The target is the TfmS protein from Pseudomonadota.

Target sequence: MAKLKLNPEPTFKADVPVPVPGAGPVKVKFTFKWRKRDEIVDWLESAKDMTDAEIIMDSAIGWELDDEFNAENAERLCNTYTGAGREFVNTYLDELRGVRTKN

Starting minibinder, 87 residues: DSDRDIFIFKFDNGLEVVIEIDLEEGTIKVIGVKGDVTPKELEEAAEEVFEEIKKELPGLKITFKQLRFLFLLADFFDEEFSMKFKQ

This is the structural model for those sequences.
Amino acid sequence: MAKLKLNPEPTFKADVPVPVPGAGPVKVKFTFKWRKRDEIVDWLESAKDMTDAEIIMDSAIGWELDDEFNAENAERLCNTYTGAGREFVNTYLDELRGVRTKN
Amino acid sequence: DSDRDIFIFKFDNGLEVVIEIDLEEGTIKVIGVKGDVTPKELEEAAEEVFEEIKKELPGLKITFKQLRFLFLLADFFDEEFSMKFKQ
Repeated sequence: MAKLKLNPEPTFKADVPVPVPGAGPVKVKFTFKWRKRDEIVDWLESAKDMTDAEIIMDSAIGWELDDEFNAENAERLCNTYTGAGREFVNTYLDELRGVRTKN
Repeated sequence: DSDRDIFIFKFDNGLEVVIEIDLEEGTIKVIGVKGDVTPKELEEAAEEVFEEIKKELPGLKITFKQLRFLFLLADFFDEEFSMKFKQ
């Protein structure tokens, strides 16, 4: 049984379902930065003015792709799979809200 | 009927969104997002809302990403949020 920590780990992992034309979603595991409630407000205010690749580099520290996690490859991901940035944000917030709220 | 436009959207999944646009102040405010929806469902709703608002107020200078993030904020915190848009 997991123990609730008031100082949680700085990151968490989750699968982002990246849409691939003709193949359907392909899951890419990202290591996301944990953000507390007040940090999420600040993040969303800035994220609305960022590119998708900038959002990924700001909110994650890694991914489980063969390619190196860096700004150039984040831009290639979002340019190649135009839904990747959207699904990244959707997954990120869904995970943060799930941790914050339980039935 | 001041300088504010209020839009109420009701969706088949039970989501309700209330938006206030103040053209003089240049602000858009999401007053309420009611309903248990996923970020994906909220994005779909934001797209419909964006298209309708652009039809009703074609000179409004907002982007879909800005509106989508405003929806995400309002839903996540269960609070109203606003932003400034330029003329």

All structures and mutation effects here come from computation, not from experiment.

Is the predicted effect of the binder mutations Pro39Glu and Leu72Tyr on affinity positive, negative, or null?

Negative, compared with the starting design, which is the reference until a variant improves on it. Position 39 lies in the binder's first helix and position 72 in its second. Neither design can be placed reliably on the target, so contacts cannot explain the loss, and neither mutation can be blamed alone.

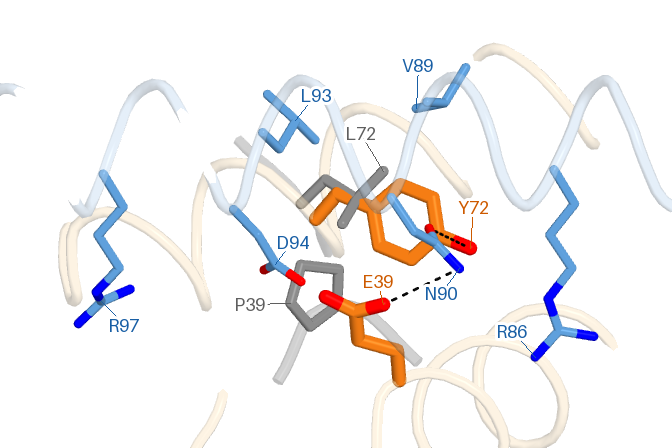
Pro39Glu and Leu72Tyr, with old side chains in gray, new ones in orange, and target residues including Asn90 and Leu93 in blue. In every panel, a dashed line is a polar contact in that particular model; only those that persist from model to model count as bonds in the text.

Could Glu43Asn give the binder a tighter hold on the target?

No, the predicted hold is looser. The mutation replaces a negative charge in the first helix with a shorter, neutral amide. The binding geometry is uncertain before and after, so no particular contact accounts for the result.

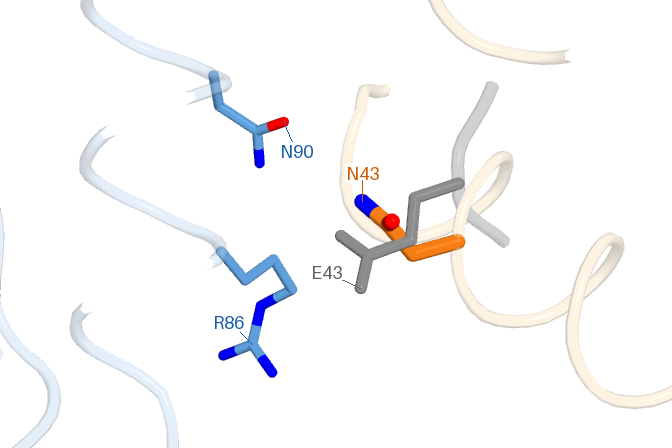
Glu43Asn, shown with target Arg86 and Asn90.

What's the likely effect of Arg68Ala?

Likely a loss in predicted binding. Alanine removes a long, positively charged side chain from the second helix. With no dependable model of either complex, the arginine's contribution remains unclear.

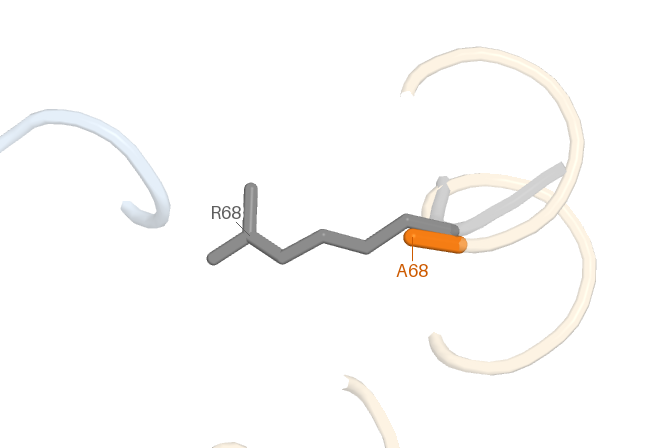
Arg68Ala, with the old binder laid onto the new pose and no target residue near enough to draw.

Does Glu43Asp leave the target bound more firmly than the reference does?

No, about as firmly in the prediction, and the reference stays. The binder's placement is still unresolved. Aspartate is similar in size to asparagine but keeps the negative charge, which may be why this shortening is tolerated.

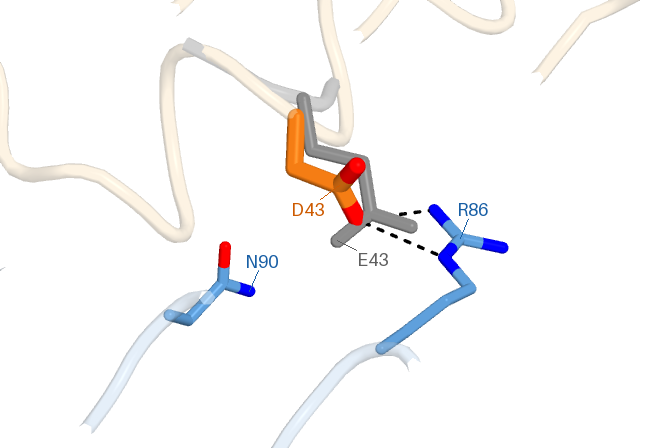
Glu43Asp, shown with target Arg86 and Asn90.

Claim: the variant with Leu73Ile and Phe77Tyr and the reference bind the target about equally. True or false?

True, they are predicted to bind about equally. In the variant's second helix, Ile73 rests against target Leu44 and Tyr77 against target Arg37. The reference offers no trustworthy contacts for comparison, and neither conservative mutation is kept.

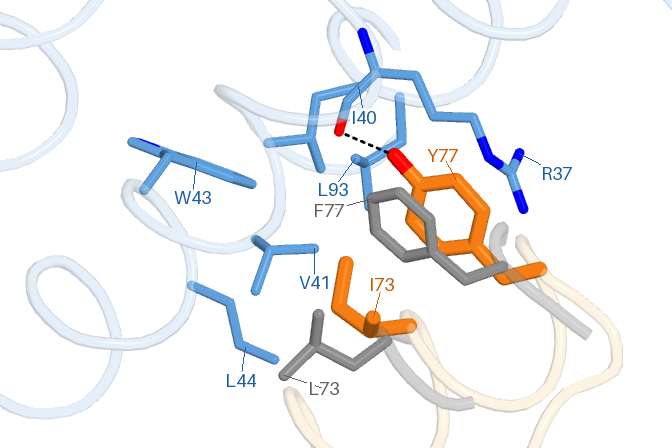
Leu73Ile and Phe77Tyr, with target residues including Arg37, Val41 and Leu44.

True or false: compared with the reference, Glu43Tyr changes binding very little.

False; predicted binding improves greatly. Where the reference has no settled position on the target, this variant lays Tyr43 against target Arg86. An aromatic ring offers a broad surface for arginine's flat, charged end and hydrocarbon stem. Since neutral asparagine fares worse here, the gain probably comes from the ring rather than from losing the charge. This variant becomes the reference.

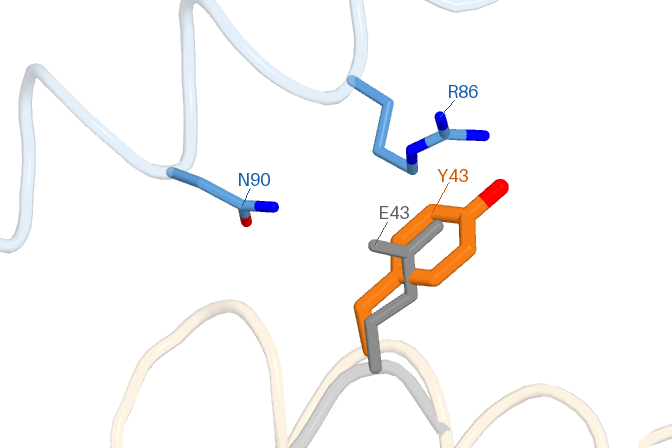
Glu43Tyr, shown with target Arg86 and Asn90.

Is the effect of Val37Asp with Leu73Glu on affinity positive, negative, or null?

Positive, as computed. In a binder loop, Asp37 keeps valine's backbone hydrogen bond to target Arg97 and adds salt bridges to target Arg97 and Lys102. In the second helix, Glu73 gives up leucine's contact with target Val41, still touches Leu44 and Glu45, and forms a salt bridge with Lys48.

Pairing acids with these basic target residues plausibly outweighs the repulsion between binder Glu73 and target Glu45, though the two mutations' shares cannot be separated. Both join Tyr43 in the reference.

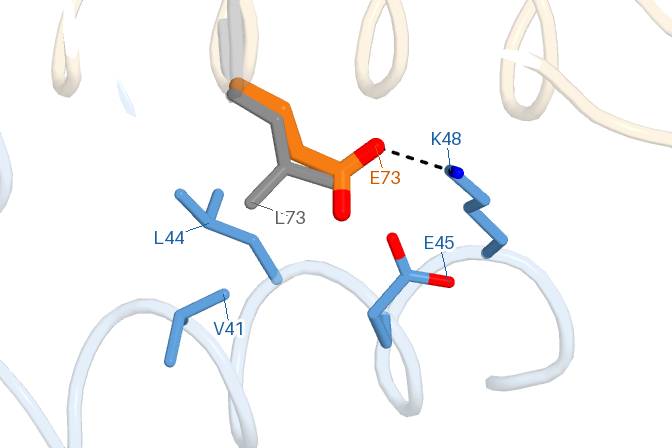
Leu73Glu, shown with target Val41, Leu44, Glu45 and Lys48.

Could Asp78Trp give the binder a tighter hold on the target?

No, the modelled hold is looser. This loop position trades a contact with target Lys102 for one with Arg100. Elsewhere, binder Glu79 gains a salt bridge to target Arg37, while binder Leu72 loses touch with target Leu44. A small acid may suit the target's positively charged tail better at this spot than a bulky ring does.

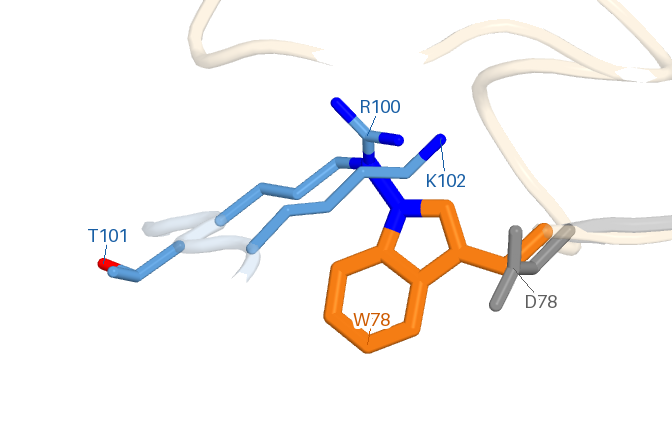
Asp78Trp, shown with target Arg100, Thr101 and Lys102.

What's the likely effect of Gln66Trp?

Likely a large loss in computed binding. Gln66, in the second helix, only grazes target Lys48 and Asp49. Tryptophan grazes Lys48 alone, and binder Leu72 again parts from target Leu44. A large ring may be a poor match for this polar patch, but such light contacts do not explain the size of the drop.

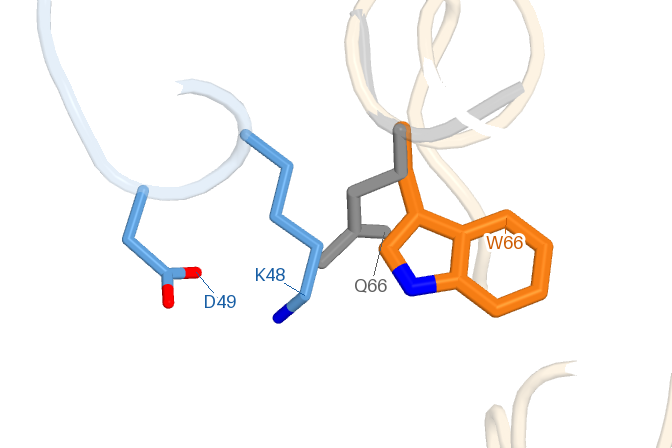
Gln66Trp, shown with target Lys48 and Asp49.

Do Glu73Asp and Asp75Ala together leave the target bound more firmly than the reference does?

No, less firmly, by prediction. Binder Asp73 still touches target Leu44 and stays near the like charge of Glu45, but loses the salt bridge to Lys48, presumably for lack of reach. Binder Asp75 forms salt bridges with target Arg97, Arg100 and Lys102 and a backbone hydrogen bond to Arg100, whereas alanine merely brushes Arg97 and Lys102.

Binder Phe69 gains contact with target Trp43, and binder Leu72 loses target Leu44. The missing charge pairs are a plausible cause, though either mutation could dominate.

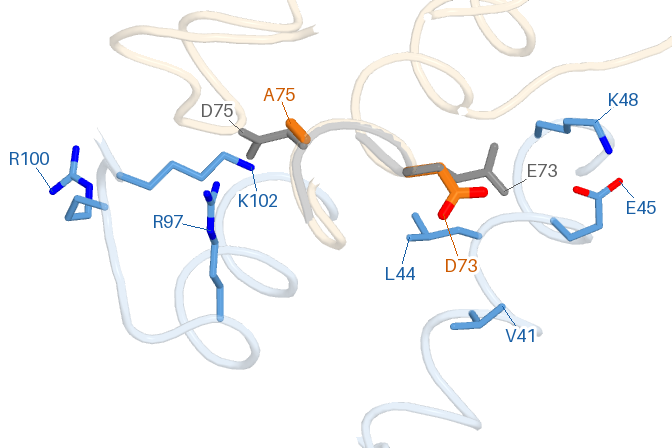
Glu73Asp and Asp75Ala, with target residues including Glu45, Lys48, Arg97, Arg100 and Lys102.

Claim: the Phe81Leu variant and the reference bind the target about equally. True or false?

False; the variant is predicted to bind far worse. Phe81, on the binder's fourth strand, hardly reaches target Glu45, and leucine makes no lasting target contact. Binder Phe69 picks up target Trp43, but the salt bridge from binder Glu73 to target Lys48 disappears. The effect may be indirect, with the ring helping to position the binder's second helix.

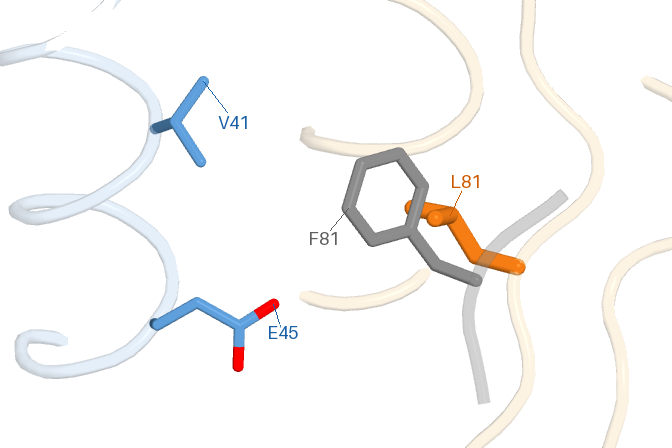
Phe81Leu, shown with target Val41 and Glu45.

True or false: compared with the reference, Lys40Tyr changes binding very little.

False; modelled binding deteriorates. This first-helix position exchanges a glancing contact with target Asn90 for one with Glu87, so the ring finds little to lie against. Binder Glu79 gains a salt bridge to target Arg37, and binder Leu72 leaves target Leu44. These shifts offer no clear explanation.

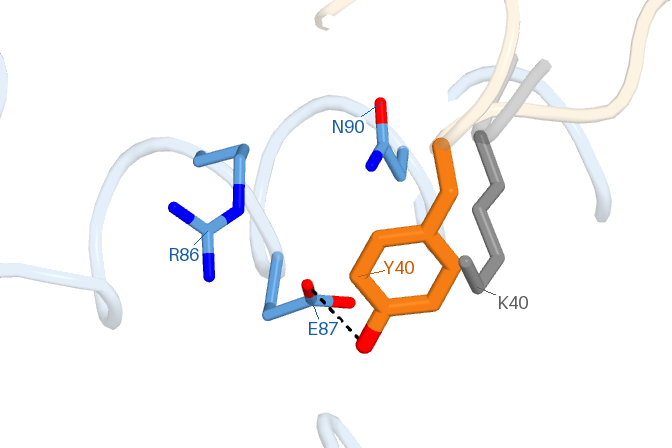
Lys40Tyr, shown with target Arg86, Glu87 and Asn90.

Is the effect of Asp75Trp on affinity positive, negative, or null?

Positive in the prediction, and Trp75 enters the reference. The aspartate's salt bridges and its hydrogen bond to target Arg100 vanish, but tryptophan lies against target Arg97 and makes a backbone hydrogen bond to it. A broad ring may repay the lost charge pairs in a way that alanine cannot.

Binder Asp37 loses its backbone hydrogen bond to Arg97, and binder Leu72 separates from target Leu44. That separation also occurs in several poorer variants, so it does not decide an outcome by itself.

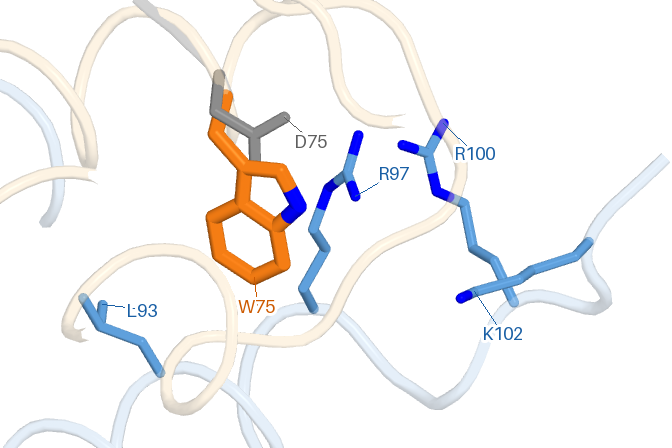
Asp75Trp, shown with target Leu93, Arg97, Arg100 and Lys102.

Could Glu41Lys with Leu70Met give the binder a tighter hold on the target?

No, a looser hold is expected. In the first helix, Glu41 just reaches target Lys102, whereas lysine has no stable partner. In the second, Leu70 sits against target Lys48, which methionine only skims. Charge repulsion at the first site or poorer packing at the second could be responsible.

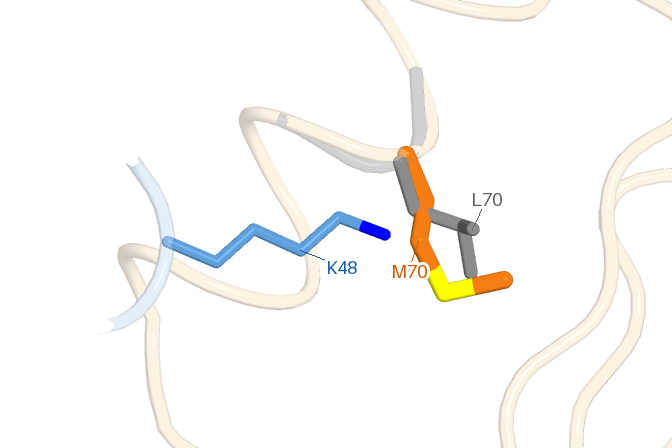
Leu70Met, shown with target Lys48.

What's the likely effect of Phe76His?

Likely a large loss in predicted binding. Phe76, in the second helix, nestles among target Ile40, Leu93, Leu96 and Arg97. Histidine retains only Ile40 and Arg97, and the backbone hydrogen bonds from binder positions 75 and 76 to Arg97 both go. The smaller, more polar ring seems ill suited to this mostly hydrophobic site.

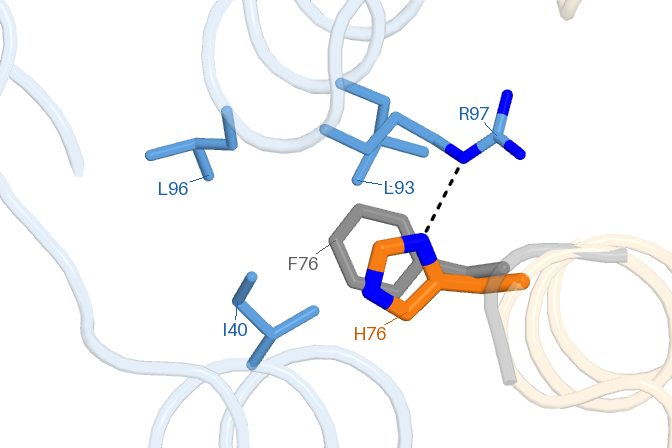
Phe76His, shown with target Ile40, Leu93, Leu96 and Arg97.

Does Phe77Trp leave the target bound more firmly than the reference does?

No, far less firmly, as modelled. Both rings touch target Arg37, Ile40 and Val41 from the second helix, so the local partners do not explain the drop. Binder Leu70 does lose contact with target Lys48, which suggests that the larger ring may nudge the helix out of place.

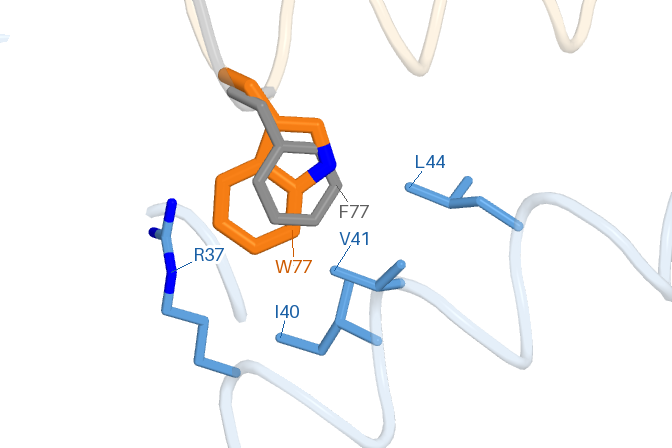
Phe77Trp, shown with target Arg37, Ile40, Val41 and Leu44.

Claim: the Glu73Lys variant and the reference bind the target about equally. True or false?

True, predicted binding is about equal, and Glu73 stays. Lysine keeps the contact with target Leu44 and swaps the salt bridge to target Lys48 for one to Glu45, while binder Leu70 slips off Lys48. With opposite target charges on either side, this position apparently accepts either sign on a side chain long enough to reach a partner.

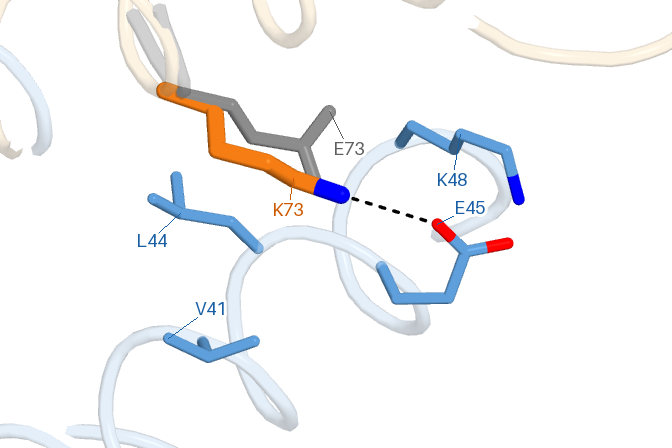
Glu73Lys, shown with target Val41, Leu44, Glu45 and Lys48.

True or false: compared with the reference, Leu72Tyr changes binding very little.

False; computed binding improves, and the mutation is kept. Leucine touches only target Leu93, while tyrosine also reaches Leu44 and Val89 and hydrogen-bonds to Asn90. A ring with a polar tip seems to suit this hydrophobic patch and its polar rim. Binder Lys65 and Phe69 gain contact with target Ile55, although binder Arg68 lets go of target Arg86 and Val89.

The same mutation fares worse alongside Pro39Glu in the starting design, so a loss for a pair need not rule out each member in another setting.

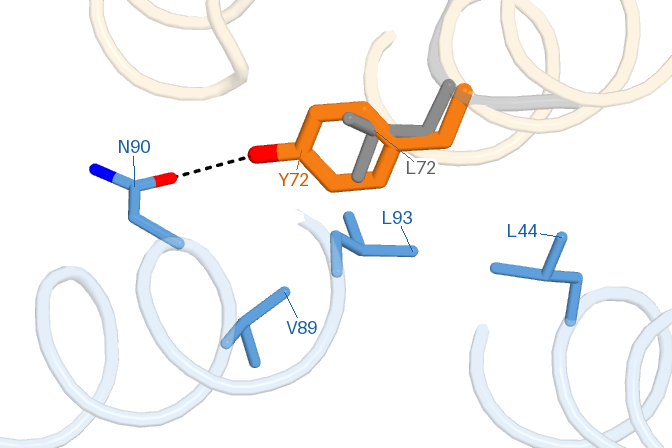
Leu72Tyr, shown with target Leu44, Val89, Asn90 and Leu93.

The best design overall carries Val37Asp, Glu43Tyr, Leu72Tyr, Leu73Glu and Asp75Trp. It is predicted to bind far better than the starting design, and its interface is modelled with confidence.

Final sequence: DSDRDIFIFKFDNGLEVVIEIDLEEGTIKVIGVKGDDTPKELYEAAEEVFEEIKKELPGLKITFKQLRFLFYEAWFFDEEFSMKFKQ

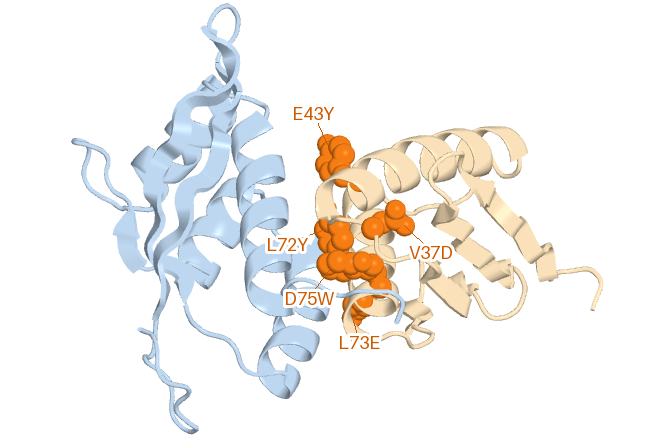
The whole final complex, with the target pale blue, the binder pale orange and the side chains that differ from the start as orange spheres.

Against this target, the predictions favor a binder helix that presents aromatic side chains to the target's helices. Binder Phe69 covers target Trp43, Leu44, Ala47, Ile55 and Val89, and binder Tyr72 spans target Leu44, Val89 and Leu93 while hydrogen-bonding to Asn90. Binder Trp75 lies on target Leu93 and Arg97. Phenylalanines at binder positions 76 and 77 fill the surface around target Ile40, Val41 and Leu96. From the first helix, Pro39 meets target Asn90, Leu93 and Asp94, and Tyr43, the source of the largest predicted gain, meets target Arg86.

Around this core, the predictions favor polar partners. Binder Lys65 pairs with target Asp52, binder Gln66 hydrogen-bonds to target Asp49, and binder Asp36 to the backbone of target Lys102. Binder position 73 takes a long charged side chain that reaches target Lys48 or Glu45.

The predictions disfavor histidine at binder position 76, tryptophan at 66, 77 or 78, tyrosine at 40, asparagine at 43, and leucine in place of Phe81, even though that ring scarcely meets the target. Added bulk appears to pay only where the target offers both room and a surface to lie against.